Residue replacements in a nanobody against a PIN family toxin

The target is a putative bacterial toxin-antitoxin system toxin component of the PIN family.

Target sequence: MKVILDSNVVMAGFLWPGICTRFFDLANSGQIDCFTSSDLIAEIDDVLHREQHAHHVTRTGLSAKQLVAHYRRFAQLIPARKLTEQICRDADDDAVLACALSAQASLIVTGDKDLRVLHPWRDIHILNPSQALRFIEAQATQK

Starting nanobody, numbered sequentially along the chain: QVQLQESGGGLVQAGGSLRLSCAASGNTDRTYIMGWYRQAPGKEREFVAAILRDGYTNYADSVKGRFTISRDNAKNTVYLQMNSLKPEDTAVYYCASGFPEYWGQGTQVTVSS

The predicted pose of the binder on its target:
Amino acid sequence: MKVILDSNVVMAGFLWPGICTRFFDLANSGQIDCFTSSDLIAEIDDVLHREQHAHHVTRTGLSAKQLVAHYRRFAQLIPARKLTEQICRDADDDAVLACALSAQASLIVTGDKDLRVLHPWRDIHILNPSQALRFIEAQATQK
Amino acid sequence: QVQLQESGGGLVQAGGSLRLSCAASGNTDRTYIMGWYRQAPGKEREFVAAILRDGYTNYADSVKGRFTISRDNAKNTVYLQMNSLKPEDTAVYYCASGFPEYWGQGTQVTVSS
């Protein structure tokens, strides 16, 4: 299953105990194929450098750059073509959609309501982390 | 909620070894990064080592080559093997997990010259 994780899901997976860490485990075990783009990597780097997260990043003992490099070990970087029209008010949200189309992803994992309201979008599921984890696990048992 | 319990501290002569343990309970399967920190009297708490759930490790320069962090996922336990101990390693050692900030009670390590 091809999956896109939005930037806040990636940040939460590194910095918070909770469900988002499970997507890293699934990607590392090969149960999902995680994809990213240069635009999404730049957004993750930006989010991890924000002042409100500085204390949490420092506590990991890793820099924001080291966390991004770690994410790139299991998320495949692909060239994402731009959308032919703006779908979302925020251009960063369109980057998520563009990456999903270019990867031929089945699933976008996001807590962002502006993205989730589009579900389903061009046969792509757009689910919150809890829904997405259940969906991935259900597909794995049906093989 | 995560609960952390450190153990294995004590008094040791310079050049000696200790192994610290951090037993985690609660929602610990949801914590990707675990770490060890230390605080000497009158100093700020400083980073010692971190381990990610996939086994990636990072160390403070002051402990590289002497300390080894490891984890046993089946026991939900993180270890710090401390070799070639120096008096400068004397501190209270804390295990920590992500956010919200969870710290253990700490375990005292004292290295005599």

None of these binders has been made or assayed, and all structures and binding effects are predictions.

If A50P and Y56N were made together in CDR2, binding would probably be far weaker than for the starting design, the first reference. Binder Ala50 only grazes target Thr60, while binder Tyr56 lies against target Leu62 and His70. The mutant cannot be placed reliably on the target, and the two effects cannot be separated.

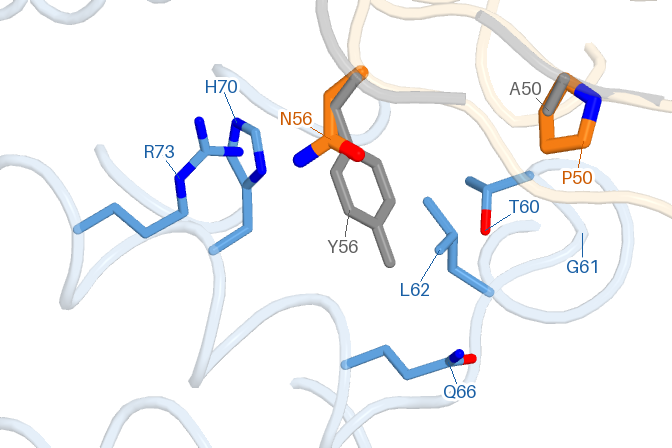
A50P and Y56N overlaid on the reference pose near target Thr60, Leu62 and His70, with old side chains gray, new ones orange and target residues blue. These views use one predicted model apiece and draw its polar contacts as dashes; only those that persist from model to model count as bonds in the text.

The Y32T mutant is predicted to associate far less readily than the reference. In CDR1, Tyr32 rests against target Phe14, Thr21 and Phe24 and hydrogen bonds to His70. No dependable pose emerges with threonine, which is probably too short to span this largely nonpolar patch.

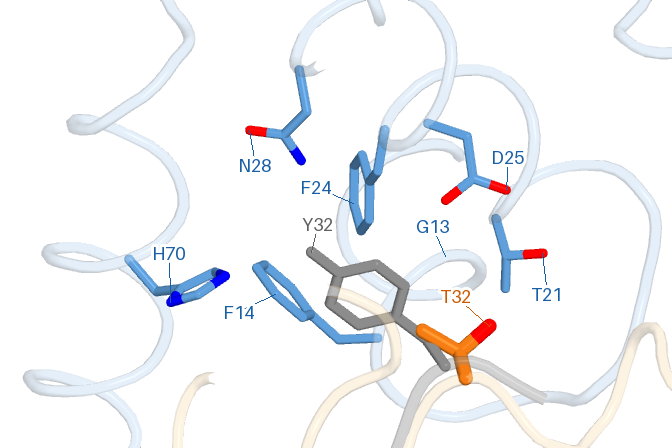
Y32T overlaid on the reference pose, with target Phe14, Thr21, Phe24 and His70.

For R30Y in CDR1, the computed outcome is a large improvement. Binder Arg30 makes a backbone hydrogen bond with target Gly18 but sits near the like charge of target Arg22. Tyrosine instead leans on target Pro17, and binder Asp29, Leu52 and Tyr56 gain packing while Tyr37 and Asn58 lose some. Relief of repulsion and the ring contact with proline may both contribute. This mutant becomes the reference.

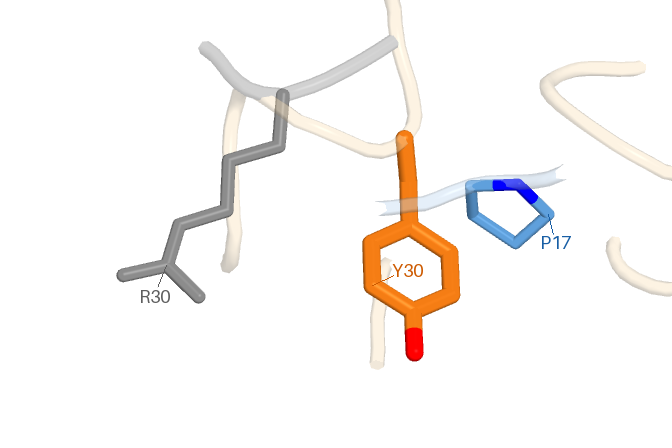
R30Y beside target Pro17, with the earlier binder overlaid on the new pose.

Combining N58I and F99Y sharply lowers predicted affinity. Asn58 in CDR2 hydrogen bonds to the target's Gly61 backbone and Gln66, and Phe99 in CDR3 covers target Leu15, Trp16 and Pro17. Isoleucine has no polar side chain to offer, but the mutant lacks a credible pose and either replacement could be responsible.

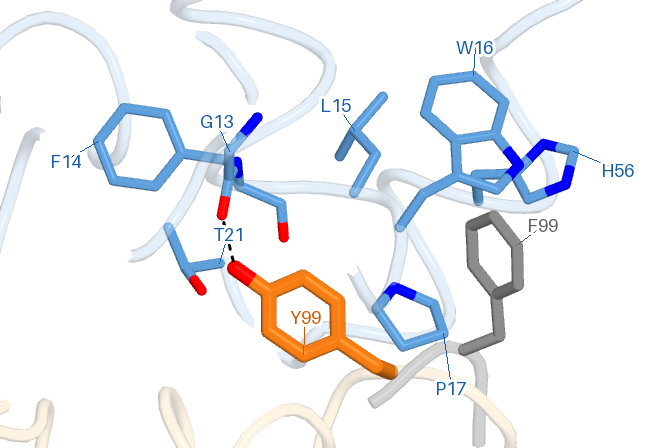
F99Y with target Leu15, Trp16 and Pro17.

R53P in CDR2 greatly weakens modelled binding. Arginine forms a salt bridge with target Asp25, whereas proline merely brushes target His70. Losing the charge pair, perhaps along with strain in the loop, appears to outweigh new contacts by binder Asp29 and Tyr32.

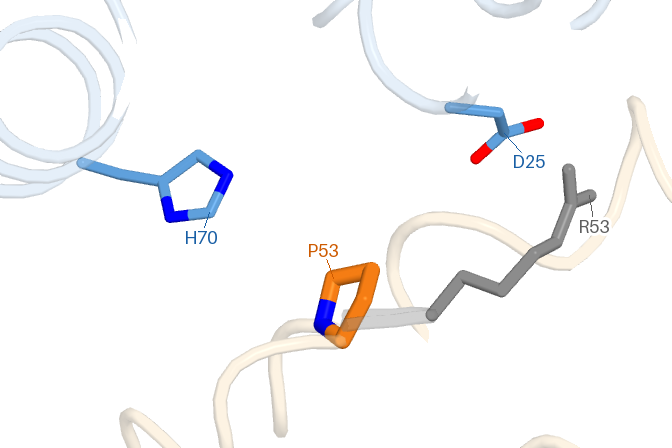
R53P with target Asp25 and His70.

Were L52Q and P100Q introduced, binding would probably be severely compromised. Leu52 in CDR2 sits against target Leu62 and His70, and Pro100 in CDR3 against target Arg59. Both nonpolar side chains become polar, and no reliable pose remains to show which matters more.

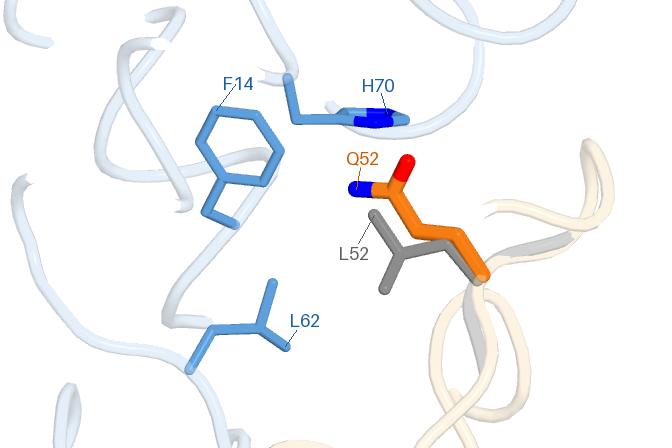
L52Q overlaid on the reference pose, with target Phe14, Leu62 and His70.

The D54F mutant is expected to engage the target much less readily than the reference. Asp54 in CDR2 hydrogen bonds to target His70 and pairs with target Arg73. Phenylalanine touches target Asp25 and Asn28 but makes neither polar interaction, suggesting that these are worth more here than bulk.

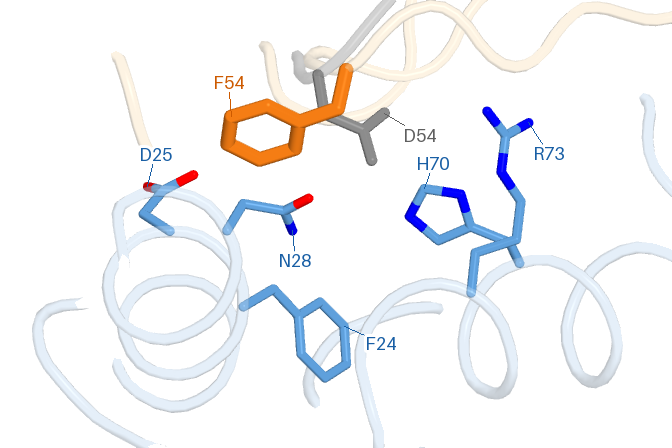
D54F with target Asp25, Asn28, His70 and Arg73.

For I33L in CDR1, the predicted result is a large loss. Both isomers contact target Thr60. Binder Leu52 loses touch with target Leu62, but binder Asp29 and Asn58 gain interactions, so the contacts do not readily explain the loss.

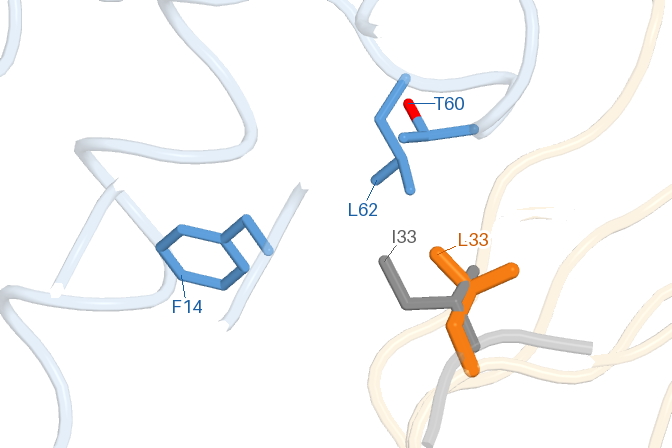
I33L with target Phe14, Thr60 and Leu62.

The D29M replacement in CDR1 lowers computed affinity considerably. Methionine preserves the contact with target Gly18 but gives up the aspartate's salt bridge to target Arg22, the likely cause.

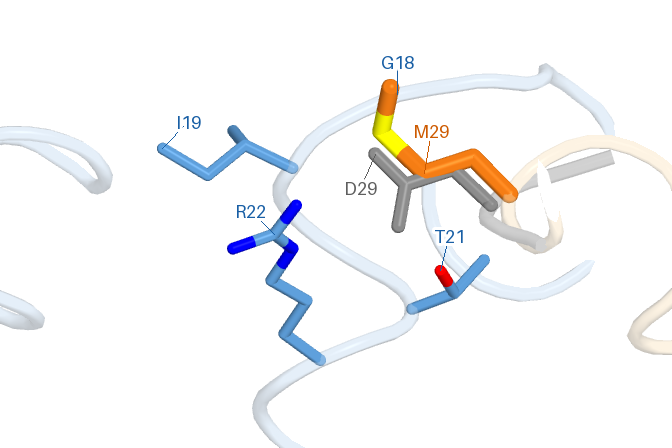
D29M with target Gly18 and Arg22.

D29F, at the same binder position, weakens predicted binding. The ring finds no stable contact, forfeiting both target Gly18 and the bridge to Arg22. Other contacts rearrange, without clearly showing why the penalty is smaller than with methionine.

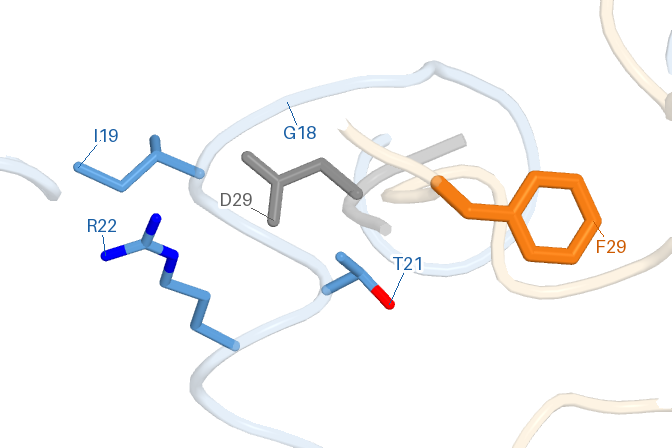
D29F with target Gly18, Ile19 and Arg22.

If Y56L were made, binding would probably suffer greatly. Binder Tyr56 spans target Leu62, His70 and Arg73, of which leucine reaches only His70. The broad aromatic ring seems better suited to this surface.

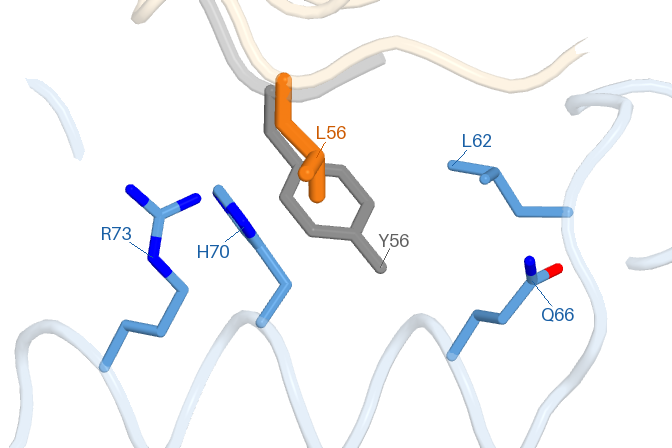
Y56L with target Leu62, His70 and Arg73.

The F99V mutant is modelled as associating less readily than the reference. In CDR3, valine keeps the contact with target Leu15 and adds His56, but loses Trp16 and Pro17. A short, branched side chain may fit poorly in this otherwise unchanged loop.

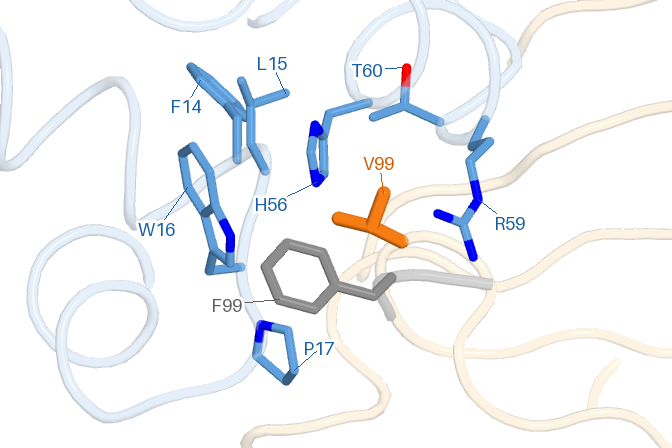
F99V with target Leu15, Trp16, Pro17 and His56.

For Y32M with Y56R, the expected outcome is a large loss of binding. The binder gives up both tyrosines that meet target His70, along with their packing on the surrounding residues. No convincing pose results, and neither replacement is examined alone.

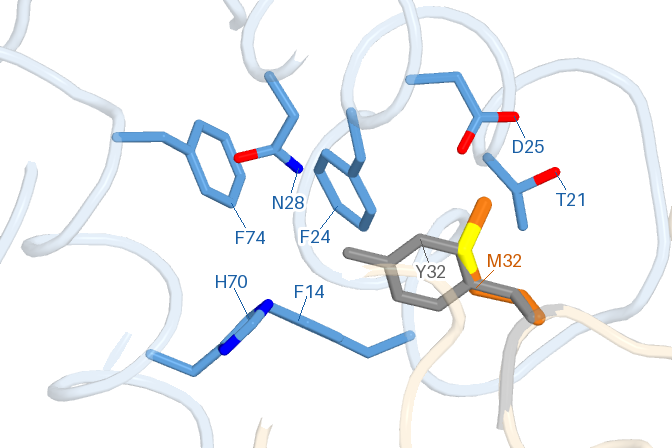
Y32M overlaid on the reference pose, with target Phe14, Phe24 and His70.

Introducing D29Y strongly reduces predicted affinity. The binder's new tyrosine lies along target Gly18, Ile19 and Arg22 but cannot form the salt bridge. Methionine, phenylalanine and tyrosine all fall short, which points to a need for the negative charge.

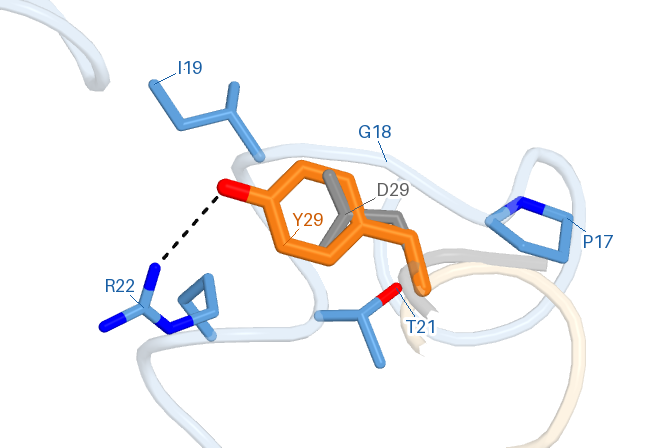
D29Y with target Gly18, Ile19 and Arg22.

Y30F together with R53E weakens computed binding. The binder adopts a different pose, in which its residue 30 moves from target Pro17 to Asp112 and its residue 53 trades the salt bridge with target Asp25 for a hydrogen bond to Asn128. Repulsion between glutamate and Asp25 could drive the shift, although this pair does not isolate it.

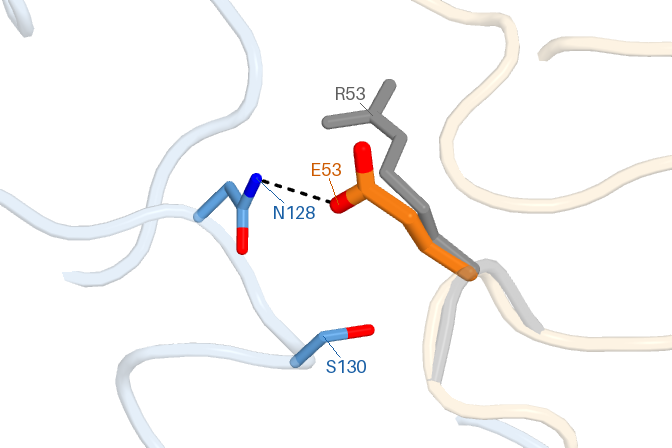
R53E near target Asn128 and Ser130, with the earlier binder overlaid on the new pose.

If F99G and P100G were both made in CDR3, binding would probably improve. Binder Phe99 gives up its packing on target Leu15, Trp16 and Pro17, and the glycine backbone instead hydrogen bonds to target Arg59. Binder Gly100 only skims that arginine, on which proline had rested, while binder Asp29 gains packing against target Arg22. A more flexible loop may settle better around Arg59, but neither glycine can be credited alone. This mutant becomes the reference.

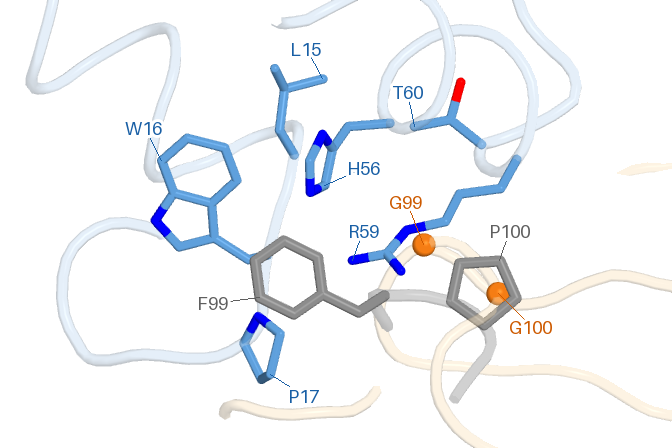
F99G and P100G with target Leu15, Trp16, Pro17 and Arg59.

The best design overall carries R30Y, F99G and P100G. It has a confidently modelled interface and is predicted to bind far better than the starting nanobody.

Final sequence: QVQLQESGGGLVQAGGSLRLSCAASGNTDYTYIMGWYRQAPGKEREFVAAILRDGYTNYADSVKGRFTISRDNAKNTVYLQMNSLKPEDTAVYYCASGGGEYWGQGTQVTVSS

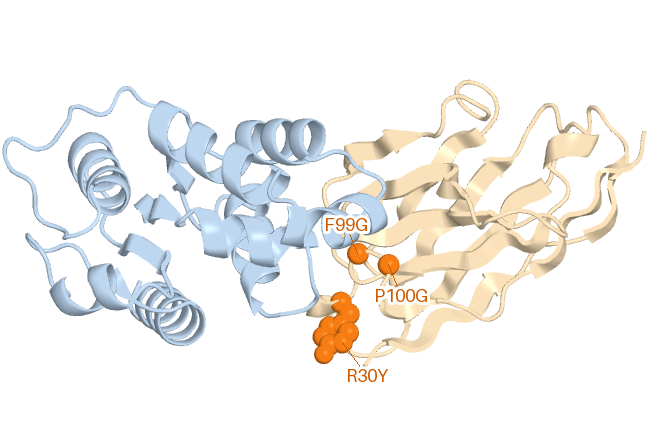
The final complex, with the target pale blue, the binder pale orange and the positions of R30Y, F99G and P100G as orange spheres.

The predictions favor a binder that complements the charges on the target helix bearing Arg22 and Asp25, with aspartate at binder position 29 and arginine at 53. At position 30 they prefer tyrosine, against target Pro17, to arginine. They also favor aromatic rings at binder positions 32 and 56, the first over target Phe14 and Phe24 and the second across Leu62, His70 and Arg73, along with isoleucine at 33 and an aspartate at 54 that hydrogen bonds to target His70. Binder Leu52 and Asn58 appear worth keeping, although each is replaced only as part of a pair. In CDR3, glycines at 99 and 100 are favored together, in a loop whose Glu101 forms a salt bridge with target Arg59. The changes to avoid, by these predictions, are trading charge pairs for hydrophobic bulk or proline, shrinking binder Tyr32 or Tyr56, and substituting even a close isomer at position 33.